# Designing a minibinder for a lipocalin-like protein

The target is a lipocalin-like domain-containing protein from Prevotellaceae, and the sequence shown may be a single domain of it.

Target sequence: MVCCSVNAQTATETFNFPKMTDIPTGAWTINQKLDGVSIVRKKSNLTMTFATADGKKAPEYAIDANNKGVDVQAACLLPGNTLTISTEKKNIVSVQFYYLSKSKAAIGKNYQITPEGTYPGEKAYTYIWTGKTQKFELKNLTNKAGIEIHKIVVTYEDAE

Starting minibinder, 63 residues: MSVAEKAEELVRLYREGKISKEELEEILSKYANDEVYFFELDGDLVMVLISKDGSVEIDEIPL

Computed backbone of the complex, before any changes:
């Protein structure tokens, strides 16, 4: 009756960086450094954390004024910075990033995703990782360019 | 009219109930230009992403 349907349940969690200025407590401010900053989503059991890691400068909450003349707030990962998404109770099965500029980054050249996954679609301004993990990491491997991310959509399922 | 201006017009018409979401996406999909557009509409930040395969993604983010 219900066994197959129950085991296939997935859900999404969306991180919209433009909205981070409007949260009631812990709102982000433009040019704020994000080193060690986390976003916790209790329903999905997801925690997103930013780190300077191997970089010389911390990740930043920034505005890109060149995006067609409209300012868009984004999380900017500078060279060597990381973004981590972790959970203790779920499996992350997909992570989709939305960038403010067309990315020339290729996996293994300009930034690295851990663990390795499947990359079924490459589109300008967005990148999708698929796989299965409880800890996902994106690292900027460039030596001079920021990656400006304005939205992340995480698909997750219950861990067994 | 630029693609950006057309996208804003179409989203406005959709919000006004003058076209359906399917019609909005069908018109935009024809550009297939692998480009993203941002504009402010009624206090929202709107993103329109038109991929080269013709897929269209629209996101409306309240500010």
């Amino acid at each position: 009756m219900v066994c197959c349907s129950v085991n296939a349940q997935t859900a999404t969690e969306t991180f919209n960086f433009p909205k981070m200025t409007d949260i009631p407590t812990g709102a982000w401010t433009i040019n704020q450094k994000l080193d060690g900053v986390s976003i916790v989503r209790k329903k999905s059991n997801l925690t997103m954390t930013f780190a300077t890691a191997d970089g010389k400068k911390a990740p930043e909450y920034a505005i890109d004024a060149n995006n067609k003349g409209v300012d868009v707030q984004a999380a900017c990962l500078l060279p060597g910075n990381t973004l981590t998404i972790s959970t203790e109770k779920k499996n992350i099965v997909s992570v989709q990033f939305y960038y403010l500029s067309k990315s020339k980054a290729a996996i293994g050249k300009n930034y690295q995703i851990t663990p390795e996954g499947t990359y079924p679609g490459e589109k300008a301004y967005t990148y999708i990782w698929t796989g299965k993990t409880q800890k996902f990491e994106l690292k900027n491997l460039t030596n001079k360019a920021g990656i400006e991310i304005h939205k992340i959509v995480v698909t997750y399922e219950d861990a067994e | 009219m630029s693609v950006a201006e057309k996208a804003e017009e179409l989203v406005r018409l959709y919000r006004e109930g003058k076209i359906s979401k399917e019609e909005l996406e069908e018109i935009l999909s024809k550009y297939a230009n692998d480009e993203v557009y941002f504009f402010e509409l009624d206090g929202d930040l709107v993103m329109v992403l038109i991929s080269k395969d013709g897929s269209v993604e629209i996101d409306e983010i309240p500010l």

The site on the target combines nonpolar side chains (Pro18, Val70, Val72, Leu100), aromatic rings (Tyr98, Tyr125, His150), asparagines and several lysines. The binder meets it mainly with three strands. All structures and changes in binding described here come from computation, and none has been checked by experiment.

Mutations are always in the binder. Each variant is made from the running best and compared with it, beginning with the starting design.

## 1. Y37F

Problem: Binder Tyr37, in the first strand, has no stable contact with the target. What happens when Y37F removes its hydroxyl?

Solution: The predicted effect is strongly negative, and the mutation is dropped. The variant cannot be placed reliably on the target. Interface contacts do not explain this, though the hydroxyl might support the binder's own fold.

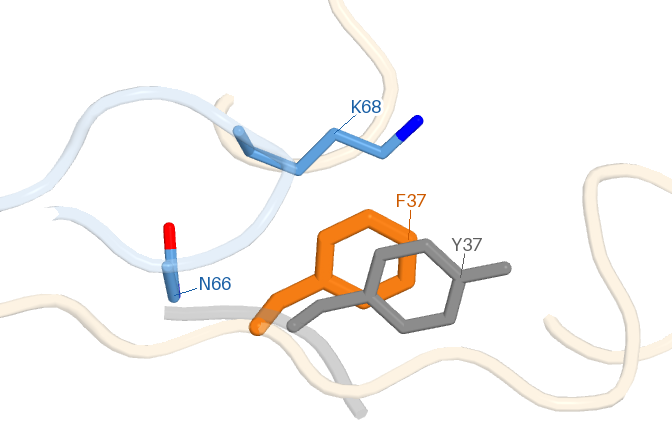
Y37F near target Asn66 and Lys68, with the old side chain in gray, the new one in orange and target residues in blue. In every panel, a dashed line is a polar contact in that particular model; the text follows the consensus of the predictions, so the two can differ.

## 2. D53N

Problem: Binder Asp53 lies in a loop and only grazes target Lys123. How does the neutral amide of D53N compare?

Solution: Predicted binding is reduced, so Asp53 stays. No dependable binding arrangement emerges. The negative charge may attract the lysine even without close contact.

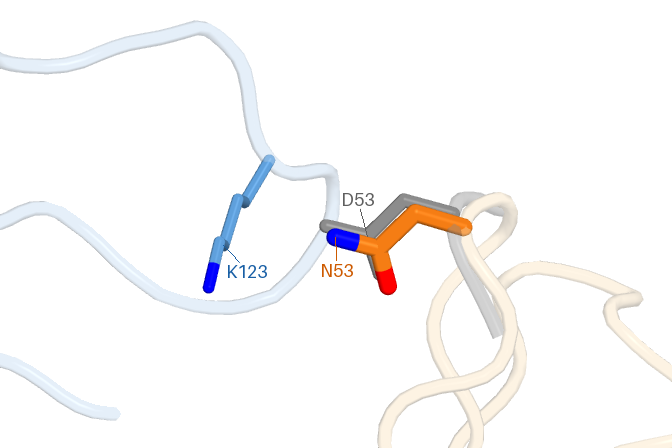
D53N with target Lys123.

## 3. D59L

Problem: In the third strand, binder Asp59 forms a salt bridge with target Lys151. What does D59L do?

Solution: It is expected to hurt badly and is set aside. The variant's position on the target becomes uncertain. Leucine cannot pair with a positive charge, so losing the bridge is a likely cause.

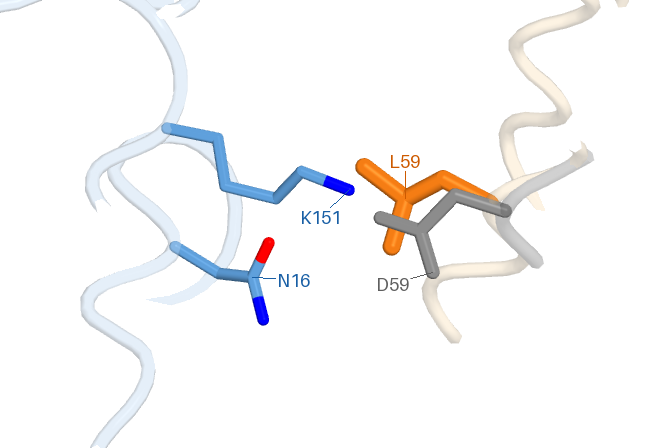
D59L with target Asn16 and Lys151, the variant laid onto the earlier design's pose.

## 4. E40K

Problem: Binder Glu40, in the first strand, brushes target Val70. How does reversing its charge with E40K affect the design?

Solution: Predicted binding is improved, and this variant becomes the running best. Lys40 also makes only slight contact with the valine, so the contacts leave the gain unexplained.

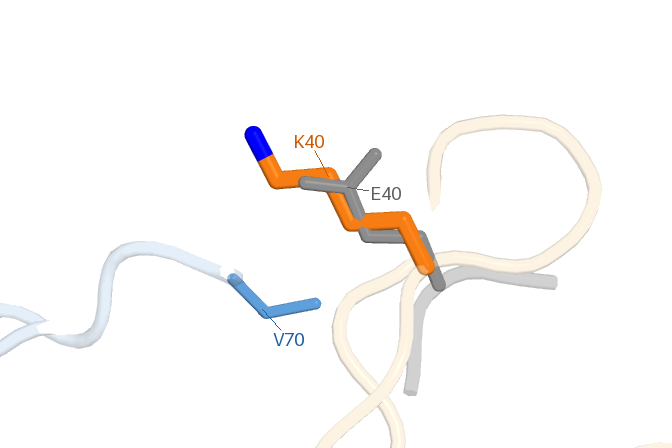
E40K with target Val70.

## 5. F39E

Problem: Binder Phe39, also in the first strand, scarcely reaches target Val70. What follows when F39E replaces the ring with an acid?

Solution: The variant is a far poorer predicted binder and is discarded. It has no trustworthy placement on the target. So small a contact hardly accounts for that. The ring may instead pack within the binder, where a charge would be disruptive.

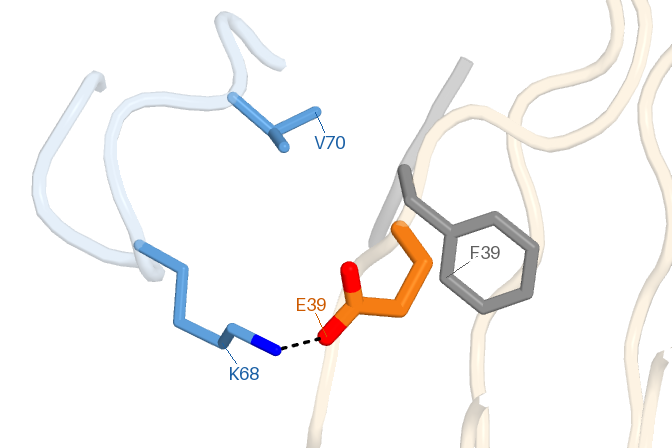
F39E with target Lys68 and Val70.

## 6. F38M

Problem: From the first strand, binder Phe38 rests against target Asn66, Val72, Leu100 and His150. How does F38M, another nonpolar side chain, fare here?

Solution: Predicted binding falls sharply, and Phe38 is retained. The model of the complex is too uncertain to show new contacts. A broad, rigid ring probably fills this patch in a way that a slender, flexible chain cannot.

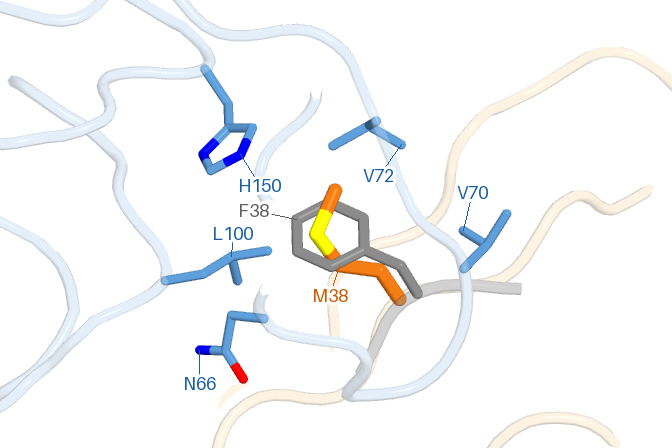
F38M with target Asn66, Val70, Val72, Leu100 and His150.

## 7. E8Q and F38H

Problem: Binder Glu8, in the first helix, forms a salt bridge with target Lys68, while Phe38 covers target Asn66, Val72, Leu100 and His150. What do E8Q and F38H do together?

Solution: The pair has a large negative predicted effect, and neither mutation is kept. No convincing complex is found. Histidine is smaller and more polar than phenylalanine and may suit the patch poorly, but glutamine also gives up a charge pair, so the blame cannot be assigned.

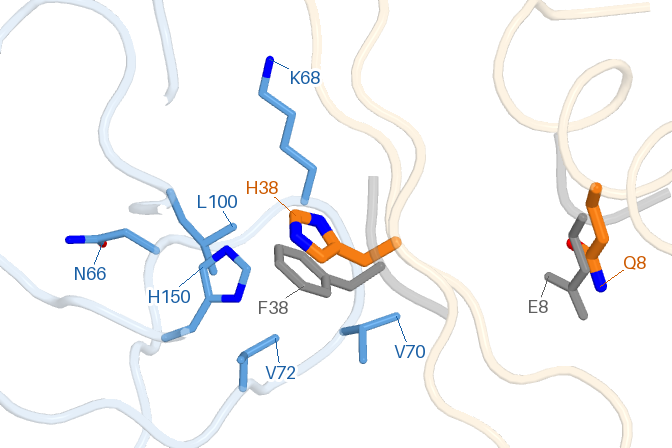
F38H and E8Q with target Asn66, Lys68, Val70, Val72, Leu100 and His150.

## 8. E8D and V36L

Problem: Binder Glu8 pairs with target Lys68, and Val36, in the first strand, leans on target Tyr125. What results from shortening one with E8D and lengthening the other with V36L?

Solution: This is a better predicted binder, and both mutations enter the running best. Asp8 has no lasting target contact, while Leu36 still lies against Tyr125. Leucine may fit the ring better, although neither mutation is tested alone. The salt bridge from position 8 appears dispensable in this combination.

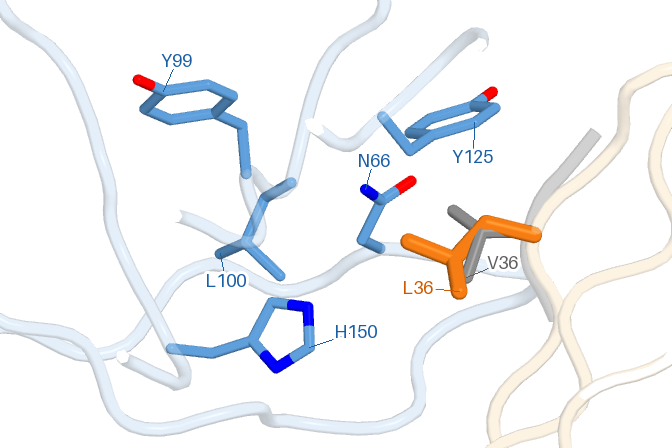
V36L with target Asn66, Tyr99, Leu100, Tyr125 and His150.

## 9. I61L

Problem: Binder Ile61, in the third strand, contacts target Asn16 and Lys19. Does moving its side-chain branch with I61L matter?

Solution: The mutation is expected to help and joins the running best. Leu61 keeps both contacts and adds target Pro18. Binder Pro62 gains a backbone hydrogen bond to target Lys19, while binder Met47 loses touch with target His150. Branching farther from the backbone probably lets leucine reach the proline and seat this end of the strand.

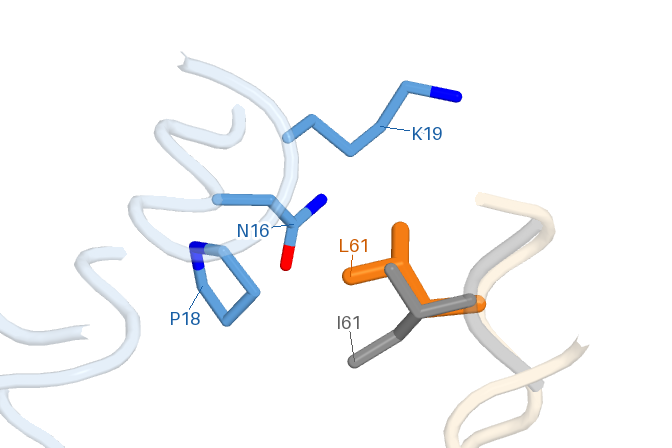
I61L with target Asn16, Pro18 and Lys19.

## 10. A4E

Problem: Binder Ala4, in the first helix, sits against target Lys68. What comes of placing an acid there with A4E?

Solution: Predicted binding is essentially unchanged, so Ala4 stays. Glu4 only skims target Asn67 and Lys68, and binder Asp34 picks up contact with target Ala124. No salt bridge forms, which may be why the added charge brings no benefit.

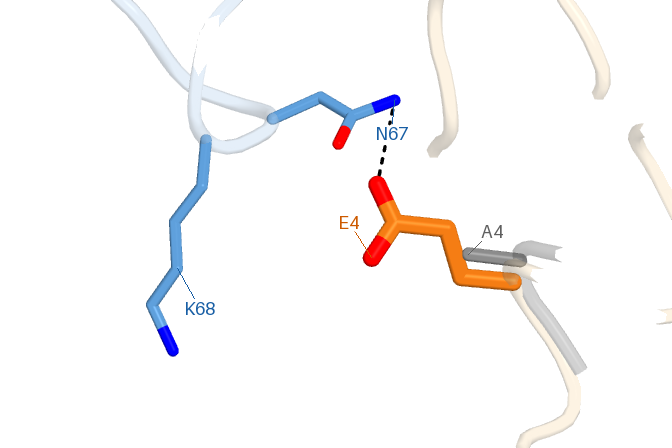
A4E with target Asn67 and Lys68.

## 11. A4G and L63F

Problem: Binder Ala4 touches target Lys68, and Leu63, at the end of the chain, touches target Pro18. How does A4G combined with L63F compare?

Solution: The predicted effect is about neutral, and the running best stands. Gly4 loses its contact, Phe63 spreads across target Pro18, Lys19 and Asp22, and binder Met47 regains target His150. A gain and a loss may cancel, or both positions may matter little.

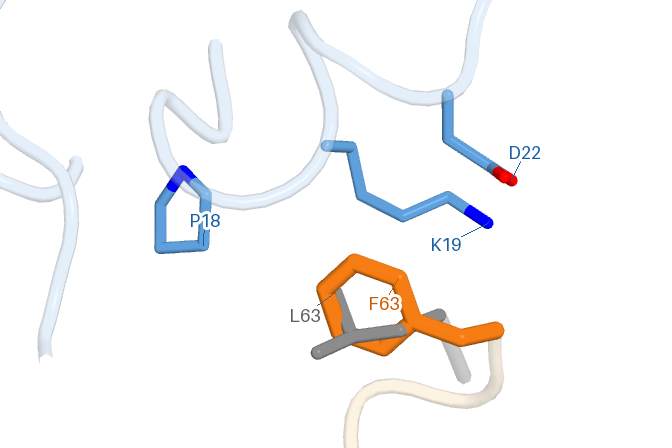
L63F with target Pro18, Lys19 and Asp22.

## 12. S55E

Problem: Binder Ser55, in the third strand, hydrogen-bonds to target Lys123. What does introducing a charge with S55E do?

Solution: Predicted binding stays about level, and serine is kept. Glu55 forms a salt bridge with the same lysine. Charged groups must shed water to pair, so this bridge may be worth no more than the hydrogen bond it replaces.

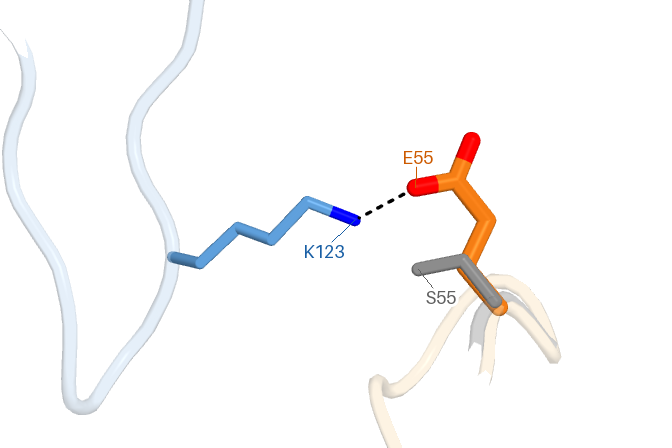
S55E with target Lys123.

## 13. F38L and D53N

Problem: In the running best, binder Phe38 contacts target Asn66, Val70, Val72, Leu100 and His150, and Asp53 grazes target Lys123. What is the effect of F38L with D53N?

Solution: The combination is expected to hurt greatly and is not adopted. Leu38 reaches only target Lys68 and Val70, and Asn53 makes no consistent contact. Binder Lys40 leaves target Val70, and target Lys123 trades its hydrogen bond with binder Ser55 for a salt bridge with binder Glu57. Leucine seems to underfill the patch, but D53N alone is unfavorable in variant 2, so both may contribute.

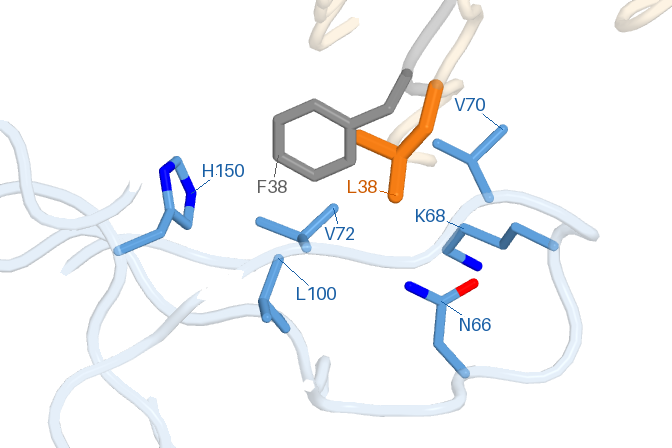
F38L with target Asn66, Lys68, Val70, Val72, Leu100 and His150.

## 14. L36G and P62A

Problem: Binder Leu36 lies against target Tyr125 and now also makes a backbone hydrogen bond to target Asn67. Binder Pro62 makes one to target Lys19. How do L36G and P62A change things?

Solution: Predicted binding is greatly reduced, so both are dropped. The binder shifts: Gly36 hardly touches Tyr125 and lacks the Asn67 bond, while Ala62 bonds to target Asn16 instead. Binder Phe38, Leu45 and Leu49 lose target Val72, Pro18 and Tyr125, respectively. Glycine may remove an anchor and loosen the strand, though its share cannot be separated from alanine's.

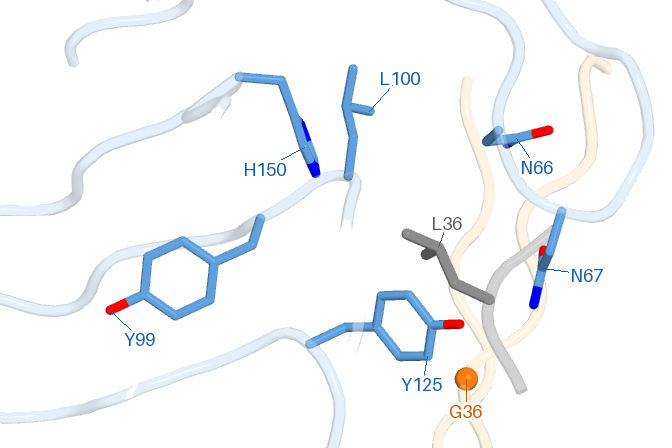
L36G with target Asn66, Asn67, Tyr99, Leu100, Tyr125 and His150.

## 15. L36P

Problem: Binder Leu36 meets target Tyr125 with its side chain and target Asn67 with its backbone. What does L36P do on its own?

Solution: A much poorer predicted binder results, and Leu36 remains. Pro36 still touches Tyr125, which binder Glu35 now packs against too, but the Asn67 bond disappears. Binder Asp34 and Glu35 lose their hydrogen bond and salt bridge to target Lys102, and binder Lys40 loses target Val70. Proline lacks a backbone NH and probably distorts the strand, so nonpolar contact alone seems insufficient.

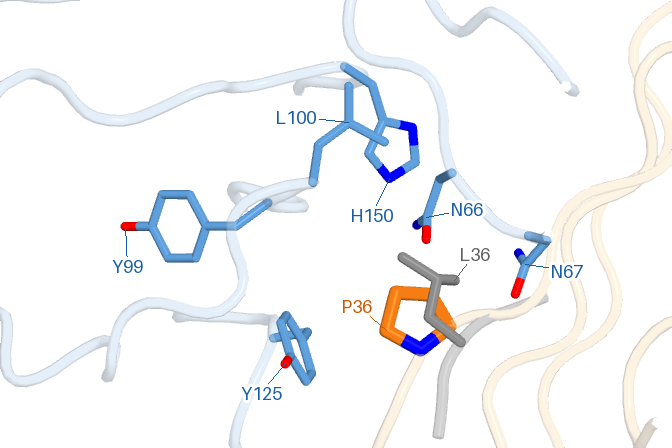
L36P with target Asn66, Asn67, Tyr99, Leu100, Tyr125 and His150.

## 16. M47E

Problem: Binder Met47, in the second strand, rests on target Tyr98. How does the charged side chain of M47E fare?

Solution: Predicted binding is little changed, and Met47 stays. Glu47 gives up the tyrosine, but packs against and hydrogen-bonds to target His150 and forms a salt bridge with target Lys151. These polar contacts plausibly offset the lost packing.

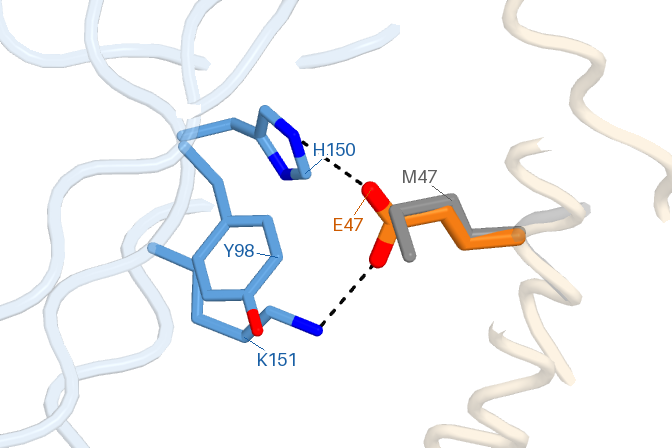
M47E with target Tyr98, His150 and Lys151.

## 17. F38I and L63I

Problem: Binder Phe38 spans target Asn66, Val70, Val72, Leu100 and His150, and binder Leu63 contacts target Pro18. What happens with F38I and L63I?

Solution: The predicted effect is negative, and neither is carried forward. Ile38 contacts target Asn67, Val70 and Val72 but misses Leu100 and His150. Ile63 only brushes target Pro18 and Asp22, and binder Met47 moves from target Tyr98 to Val72 and His150. Losing the ring is a plausible cause, consistent with the other variants at position 38, but L63I may contribute.

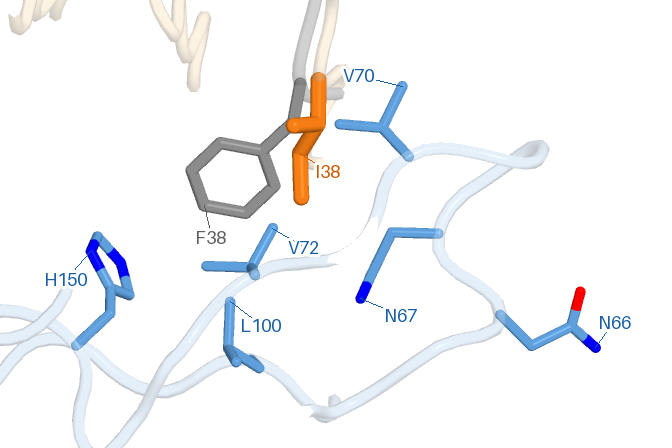
F38I with target Asn66, Asn67, Val70, Val72, Leu100 and His150.

## The resulting design

The overall best is variant 9, which carries E8D, V36L, E40K and I61L. It is a far better predicted binder than the starting design, and its interface is modelled with confidence.

Final sequence: MSVAEKADELVRLYREGKISKEELEEILSKYANDELYFFKLDGDLVMVLISKDGSVEIDELPL

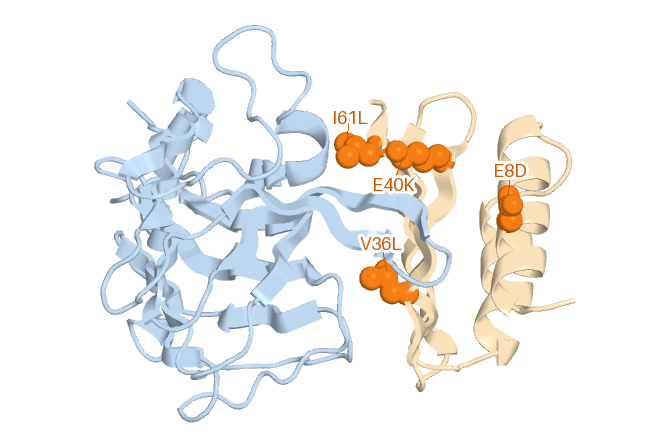
The final complex, with the target in pale blue, the binder in pale orange and side chains that differ from the start as orange spheres.

## What this target wants from a binder

The predictions favor a nonpolar center on the binder's strands. Phenylalanine at position 38 covers target Val70, Val72, Leu100 and His150, and every variant replacing it fares worse. Position 36 suits leucine against target Tyr125, with a backbone able to bond to target Asn67. Leucine at 61 reaches target Pro18 and Lys19. Binder Leu45 and Leu49 add packing on target Pro18, Val72 and Tyr125, though neither is varied.

Around this center, the predictions favor aspartate at binder position 59 for target Lys151 and at 53 near target Lys123. Binder Asp34 and Glu35 engage target Lys102. Lysine is preferred to glutamate at 40, for unclear reasons. Glutamate is tolerated at 4, 47 and 55 without predicted gain, so a new salt bridge is no guarantee of improvement.

The changes to avoid, on these predictions, are smaller or more flexible side chains at 38, proline and probably glycine at 36, and loss of the charge at 53 or 59. Binder Tyr37 and Phe39 are also best retained, even though they have little or no contact with the target.